The binder covers a patch of helices, strands and loops on a GIY-YIG domain-containing protein from Alphaproteobacteria, where aromatic side chains lie among many lysines and arginines. All structures and effects described here are computed predictions, not measurements.

Target sequence: MADKPTSAGHVSPPRGLKPHHPTPNYVYLIATCDAGQTRSYVGWTTDLEKRLAAHNAGTGAKSTRGRQWRLIHSEVFKTRGEAMAREYALKKDRSARRALMHAAGLDGGSV

Starting binder, an 81-residue minibinder: SMSEKEKKELIEFLEALLKRVENGDTDISIIEELGEKLAENGVIDWDDPDNSELKKLSPEERKEPFIEVIEIYIKFVREAQ

Predicted complex (target, then binder):
Amino acid sequence: MADKPTSAGHVSPPRGLKPHHPTPNYVYLIATCDAGQTRSYVGWTTDLEKRLAAHNAGTGAKSTRGRQWRLIHSEVFKTRGEAMAREYALKKDRSARRALMHAAGLDGGSV
Amino acid sequence: SMSEKEKKELIEFLEALLKRVENGDTDISIIEELGEKLAENGVIDWDDPDNSELKKLSPEERKEPFIEVIEIYIKFVREAQ
Repeated sequence: MADKPTSAGHVSPPRGLKPHHPTPNYVYLIATCDAGQTRSYVGWTTDLEKRLAAHNAGTGAKSTRGRQWRLIHSEVFKTRGEAMAREYALKKDRSARRALMHAAGLDGGSV
Repeated sequence: SMSEKEKKELIEFLEALLKRVENGDTDISIIEELGEKLAENGVIDWDDPDNSELKKLSPEERKEPFIEVIEIYIKFVREAQ
């Protein structure tokens, strides 16, 4: 049996040269925490704290103005495309959003 | 659920929007038009999709992300029902 050349040339993965951690892409769910009826909003961002602050300052989105919001759930993705696709899926899925809000202690049986 | 006629008309709109972006139109209103049309057709539950990250991009940087988001919605509309 003629042995193929073994991979004697071991190549270690590059390390130490990795740049700073790439900016993550978050898909997030926020819910109202003021006295009004509970509402939710799904979005994506690279900076959760800054985006939540924008919603609470009334500069985040048309549909979030005038209410107070808290972060309920987030998911992280390597790419913008993955985050956009997930944002859409979560926006379409009321039962998933309700389950996430229930897991966060919001109105477990609220209609 | 959308009728086949409504689905066809929505896809035609989305394809026209995609063509505008492919031809270099990267104005942020493209994403606003997309969101409004999807909401009018019940594809999404609210009419203000989060476009904050897209707004941070220069017009030159927007082309690929705008193509991506429009293509994602075309796929979802085609697969509906």

Each variant is built on, and compared with, the template: the best design so far. Mutations are always in the binder, and target residues are marked as such.

## Variant 1: W46→D

Problem: What does W46→D do to the predicted strength of the complex?

Solution: Nothing notable. Loop residue W46 has no steady target contact, and aspartate only grazes target K62, so little seems lost or gained. The template keeps W46.

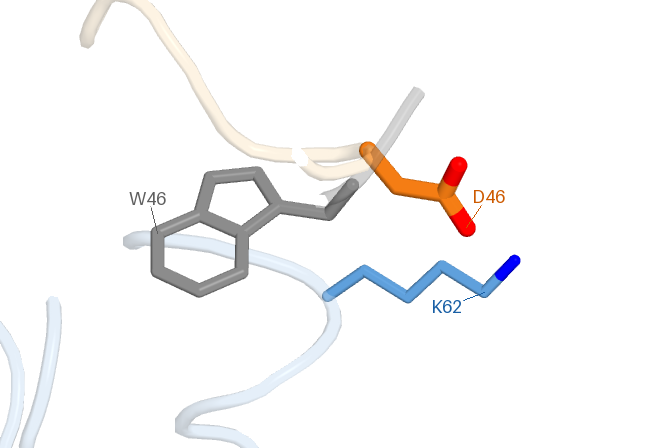
W46→D near target K62, the old binder laid onto the new pose, with the old side chain gray, the new one orange and target residues blue. The close-ups each come from a single predicted structure, whose polar contacts are dashed; the text counts only contacts that most of the models share.

## Variant 2: E53→K and P65→R

Problem: How would E53→K with P65→R change the interaction with the target?

Solution: It is predicted to weaken greatly, and both are dropped. E53, in helix 3, packs against target W44, T45 and T46 and hydrogen bonds to both threonines. P65, in helix 4, rests on target R80. The variant cannot be placed reliably. Lysine cannot accept hydrogen bonds as glutamate does, and arginine may repel target R80; either could be responsible.

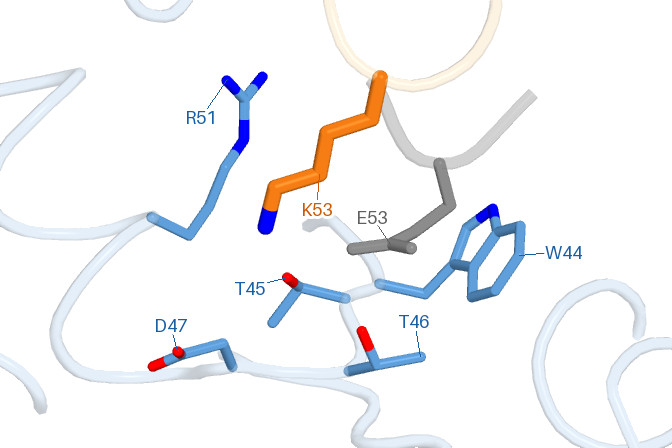
E53→K with target W44, T45, T46, D47 and R51, the variant laid onto the earlier pose.

## Variant 3: D47→L and E53→D

Problem: Does the variant with D47→L and E53→D lose predicted affinity?

Solution: Yes, a great deal, so the template stays. Binder D47, in a loop, only brushes target K62, while E53 bonds to target T45 and T46. No dependable pose emerges. Aspartate keeps the charge but may be too short to reach the threonines, though the leucine could also contribute.

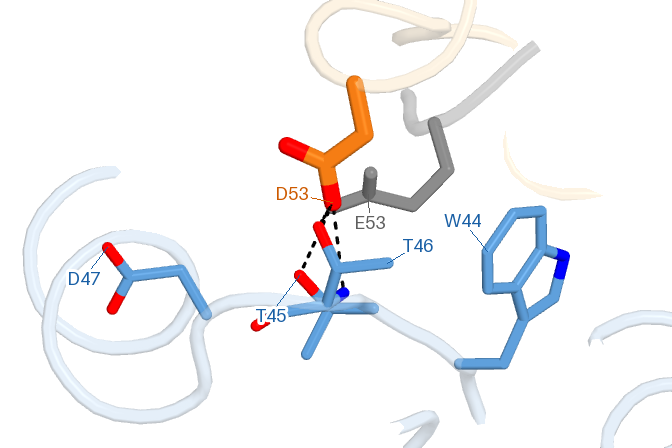
E53→D with target W44, T45, T46 and D47.

## Variant 4: E53→Y and F76→Y

Problem: Characterise the binding outcome of E53→Y with F76→Y.

Solution: Predicted binding is severely impaired, and neither is kept. The template has E53 on target W44, T45 and T46, and F76, in helix 4, against target Y88; the variant's placement is uncertain. A bulky, neutral ring is probably a poor substitute for the carboxylate, but the added hydroxyl at 76 may share the blame.

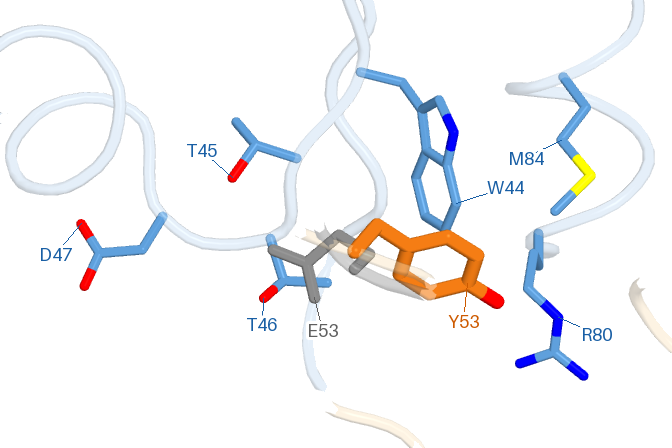
E53→Y with target W44, T45, T46, D47, R80 and M84, the variant laid onto the earlier pose.

## Variant 5: D48→I and F76→V

Problem: Could you help me understand how D48→I with F76→V affects recognition of the target?

Solution: Recognition is predicted to suffer, so both are discarded. Loop residue D48 packs against target K62 and hydrogen bonds to its backbone, while F76 meets target Y88. The variant has no trustworthy pose. Isoleucine lacks a polar tip and valine has less reach than phenylalanine, so either may cost a contact.

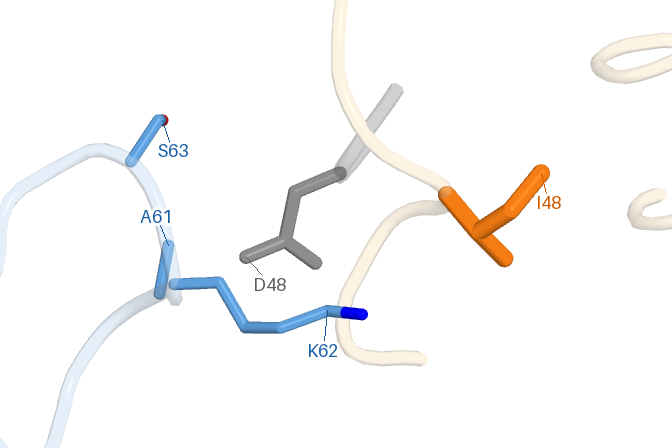
D48→I with target A61, K62 and S63.

## Variant 6: L54→N

Problem: What does L54→N do to the strength of the complex?

Solution: It weakens the modelled complex, and L54 stays. This helix 3 leucine only skims target R80, which hardly explains why the asparagine variant cannot be confidently docked. Perhaps a hydrophobic side chain supports the helix, which asparagine also tends to destabilise.

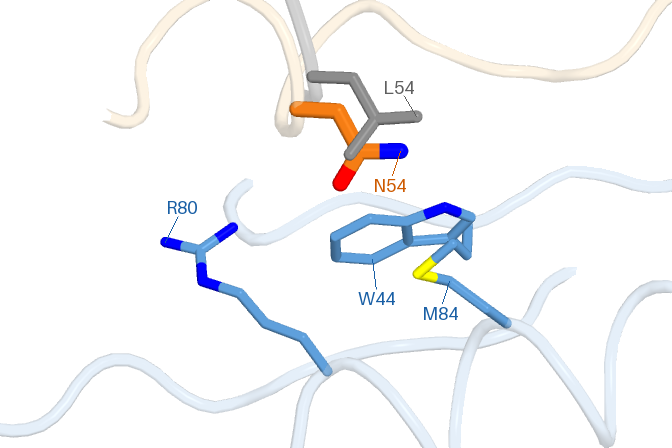
L54→N with target W44, R80 and M84.

## Variant 7: D48→E and L54→Q

Problem: How would D48→E with L54→Q change the interaction?

Solution: It would be expected to weaken, and the template is unchanged. D48 bonds to the backbone of target K62 and L54 grazes target R80, but the variant's pose is unresolved. Glutamate may overshoot that backbone, and glutamine again makes 54 polar. Their effects cannot be separated.

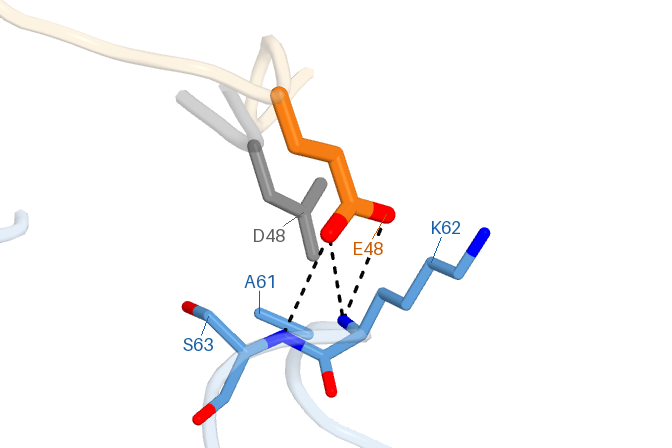
D48→E with target A61, K62 and S63.

## Variant 8: K56→R

Problem: Does the K56→R variant lose affinity for the target?

Solution: No, predicted affinity is preserved. Both side chains are long and positive, and both just brush target T46 from helix 3, suggesting a peripheral position. The template retains K56.

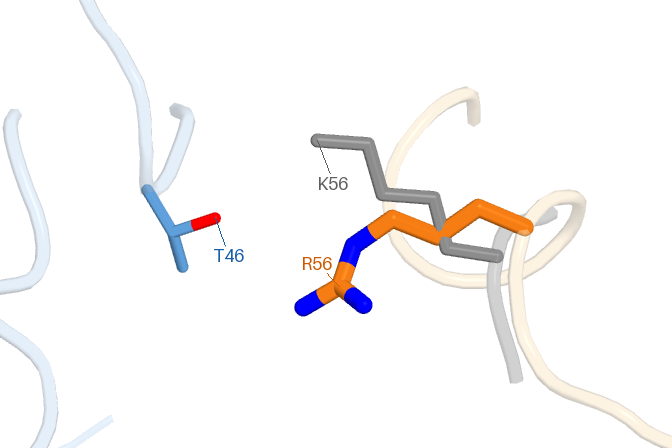
K56→R beside target T46.

## Variant 9: V43→H and I67→S

Problem: Characterise the binding outcome of V43→H with I67→S.

Solution: Predicted binding is greatly improved, and this becomes the template. Loop residue V43 packed against target Y88, whereas histidine only grazes target K92. Position 67, in helix 4, has no steady target contact before or after.

The binder shifts: I31 now packs on target M84, W46 meets target Y88, and D48 hydrogen bonds to target S63. E68 loses its salt bridge to target R80, and F76 leaves target Y88. The gain probably comes from this new seating, but neither mutation can be credited alone.

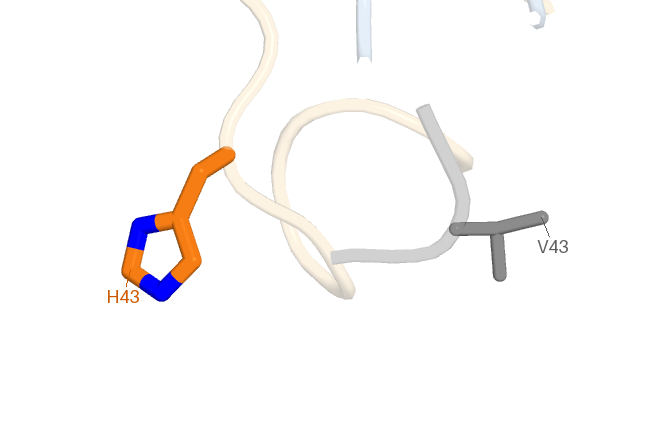
V43→H, the old binder laid onto the new pose, with no target residue close enough to draw.

## Variant 10: D48→L

Problem: Can you explain how D48→L affects recognition of the target?

Solution: Modelled recognition suffers badly, so D48 stays. It now hydrogen bonds to target S63 and the backbone of target K62 and S63, while its own backbone bonds to target Y41. With leucine, no reliable pose is found. A similarly sized but nonpolar side chain presumably cannot sustain this network.

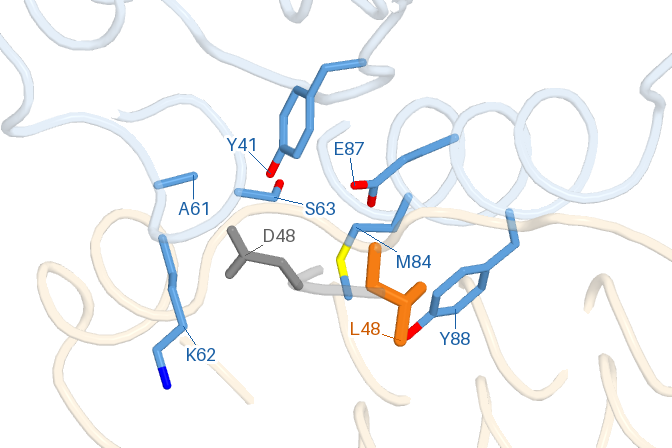
D48→L with target Y41, A61, K62, S63, M84, E87 and Y88, the variant laid onto the earlier pose.

## Variant 11: D50→E and L57→M

Problem: What do D50→E and L57→M do to the strength of the complex?

Solution: They sharply weaken it in the prediction, and neither is kept. Loop residue D50 lies on target G43, forms a salt bridge with target R51, and hydrogen bonds to target Y28, W44 and E87. L57, in another loop, rests on target R80. The variant's position is uncertain. Glutamate may be too long for so many close partners, although methionine is not tested separately.

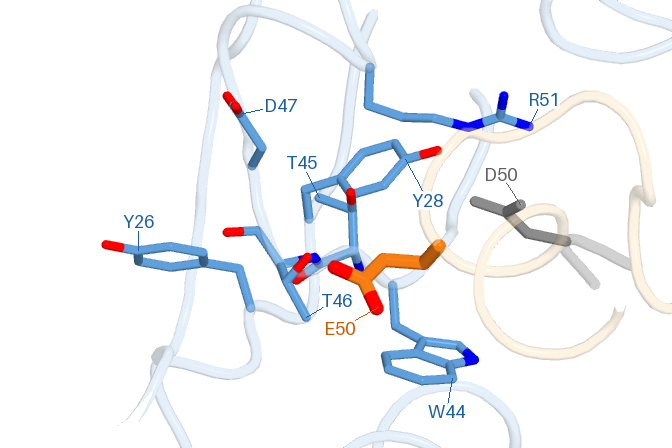
D50→E with target Y26, Y28, W44, T45, T46, D47 and R51, the variant laid onto the earlier pose.

## Variant 12: D47→W and P65→D

Problem: How would D47→W with P65→D change the interaction?

Solution: It would be much weaker by prediction, so both are dropped. Position 47 grazes target K91 either way, while D65 replaces proline's packing on target R80 with a salt bridge. The binder shifts and F76 regains target Y88, but three contacts go: I31 with target M84, W46 with target Y88, and D50 with target Y28. These losses apparently outweigh the new charge pair.

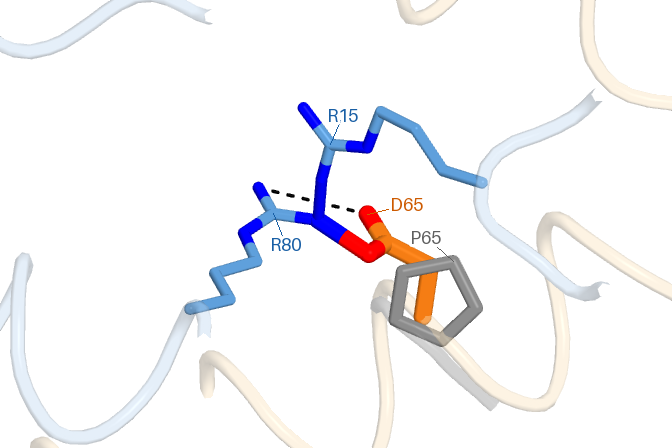
P65→D with target R15 and R80, the old binder laid onto the new pose.

## Variant 13: D45→S

Problem: Does the D45→S variant lose affinity for the target?

Solution: No, computed affinity is about the same. Loop residue D45 only brushes target K91, and serine has no steady contact, so the charge seems dispensable in this template. D45 is retained.

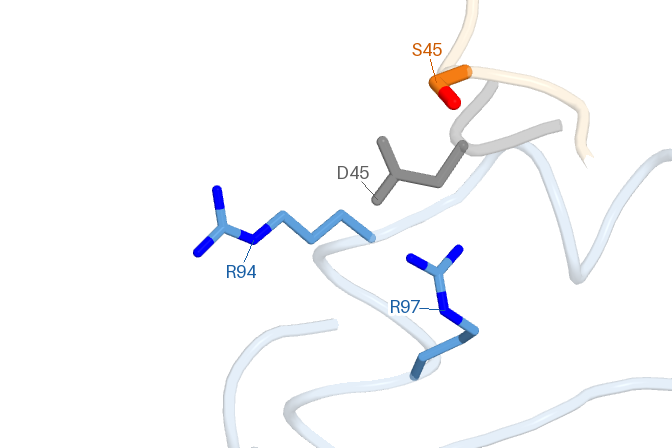
D45→S with target R94 and R97.

## Variant 14: D45→Y and S52→Y

Problem: Characterise the binding outcome of D45→Y with S52→Y.

Solution: Modelled binding is heavily impaired, and the template stands. Y45 packs on target K91, which aspartate only brushed. In helix 3, S52 skimmed target W44 and R51, whereas Y52 grazes target K50.

The binder moves, pairing E68 with target R80, I72 with target M84 and F76 with target Y88. However, I31 leaves target M84, and D48 loses its bonds to target Y41 and K62. The added bulk may displace the loop carrying D48.

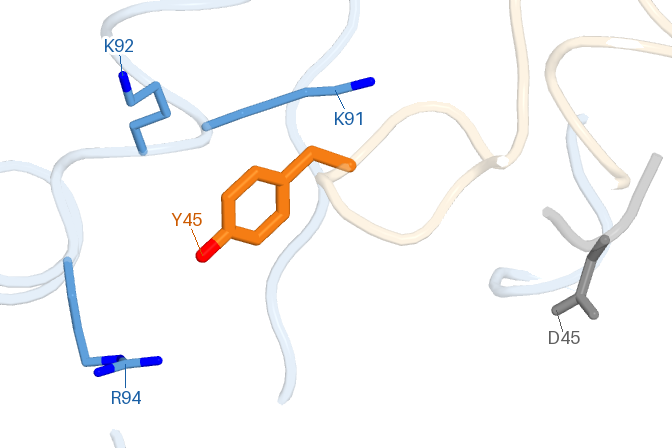
D45→Y with target K91, K92 and R94, the old binder laid onto the new pose.

## Variant 15: L54→M

Problem: Could you walk me through the effect of L54→M on recognition?

Solution: Recognition is expected to suffer, so leucine stays. L54 now packs on target W44 and M84. Methionine keeps both and adds target R80, while binder F66 gains target M84. These contacts do not explain the decline; possibly branched leucine fits better than flexible methionine.

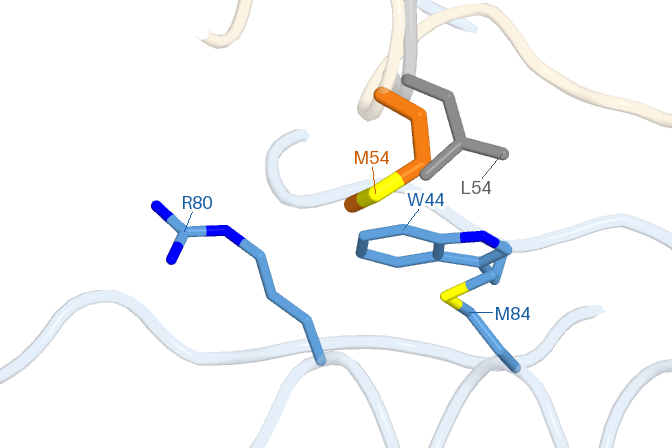
L54→M with target W44, R80 and M84.

## Variant 16: D50→Y

Problem: What does D50→Y do to the strength of the complex?

Solution: The predicted complex is far weaker, and D50 remains. Aspartate links target Y28, W44 and R51, while the tyrosine variant has no credible placement. Tyrosine cannot form the salt bridge and is probably too large for the space over target G43.

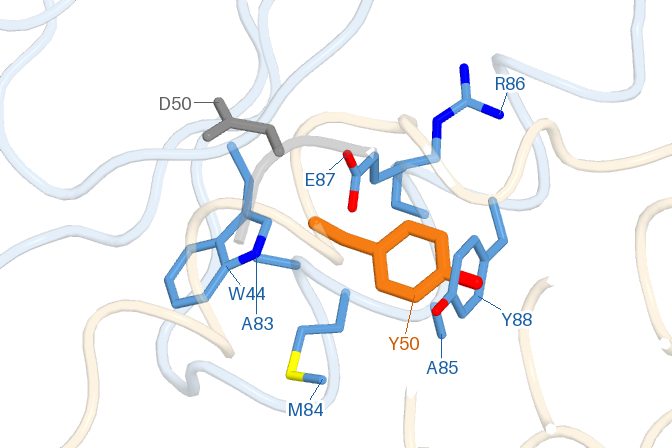
D50→Y with target W44, A83, M84, A85, R86, E87 and Y88, the variant laid onto the earlier pose.

## Variant 17: P49→L and E68→D

Problem: How would P49→L with E68→D change the interaction?

Solution: It is predicted to weaken drastically, and neither carries forward. Loop residue P49 lightly touches target Y41 and K91. E68, in helix 4, hydrogen bonds to target T79 and packs on target G81, near the like-charged target E82. The variant's pose is undetermined. Losing proline may loosen the loop between D48 and D50, or aspartate may fall short of target T79.

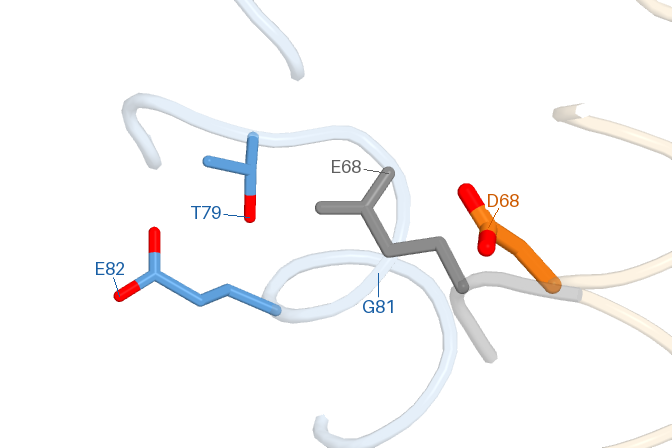
E68→D with target T79, G81 and E82.

## Variant 18: Y73→M

Problem: Does the Y73→M variant lose affinity for the target?

Solution: No, it gains predicted affinity and becomes the template. Y73, in helix 4, packed on target A85 and Y88 and hydrogen bonded to the backbone of target A85. Methionine keeps only the packing on target A85, and D50 loses its backbone bond to target E87. The contacts do not account for the gain, though a slimmer side chain may let the helices settle together.

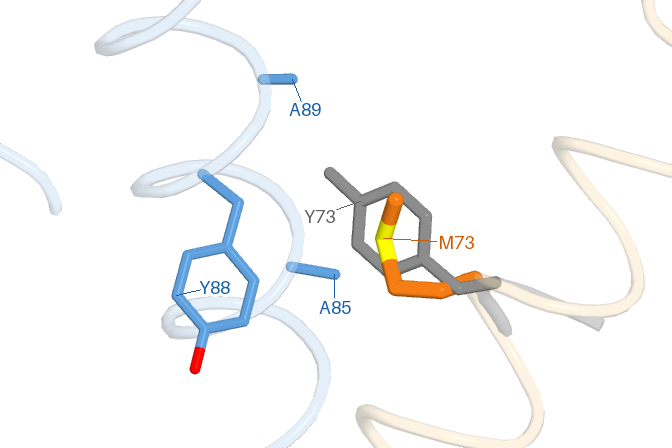
Y73→M with target A85, Y88 and A89.

## The final design

The best design carries V43→H, I67→S and Y73→M. Its modelled interface is confident, and it is predicted to bind far better than the start.

Final sequence: SMSEKEKKELIEFLEALLKRVENGDTDISIIEELGEKLAENGHIDWDDPDNSELKKLSPEERKEPFSEVIEIMIKFVREAQ

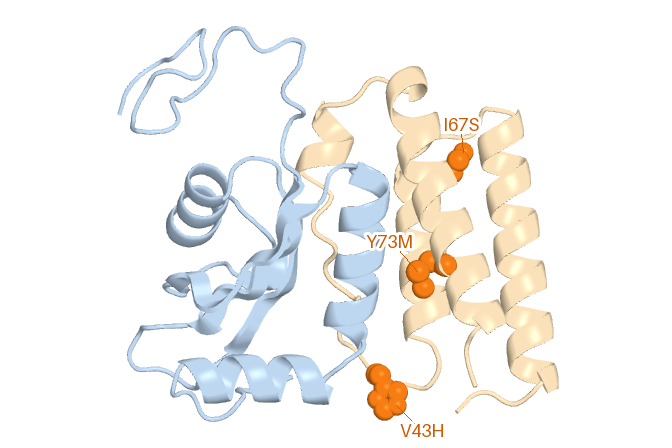
The whole final complex, target pale blue and binder pale orange, with side chains that differ from the start as orange spheres.

## What this target wants

The predictions favor three acidic anchors on the binder: D48 at target K62 and S63, D50 at target Y28 and R51, and E53 at target T45 and T46. Single mutations support the two aspartates, while E53 is only ever changed alongside another residue.

They also favor hydrophobic cover for target W44, M84, A85 and Y88. Leucine is the preferred residue tested at 54, and methionine is favored over tyrosine at 73. I31, L34, L38, W46, V69 and I72 complete that layer, with L57 and P65 against target R80. H43 and S67 are favored as a pair.

Positions 45 and 56 appear tolerant of modest changes, although D45 pairs with target R94 and R97 in the final model. The predictions argue against making the anchors nonpolar or bulky, making 54 polar and, less certainly, changing the anchors' length. Extra packing or a new salt bridge is no guarantee of stronger predicted binding, especially if it unseats D48 or D50.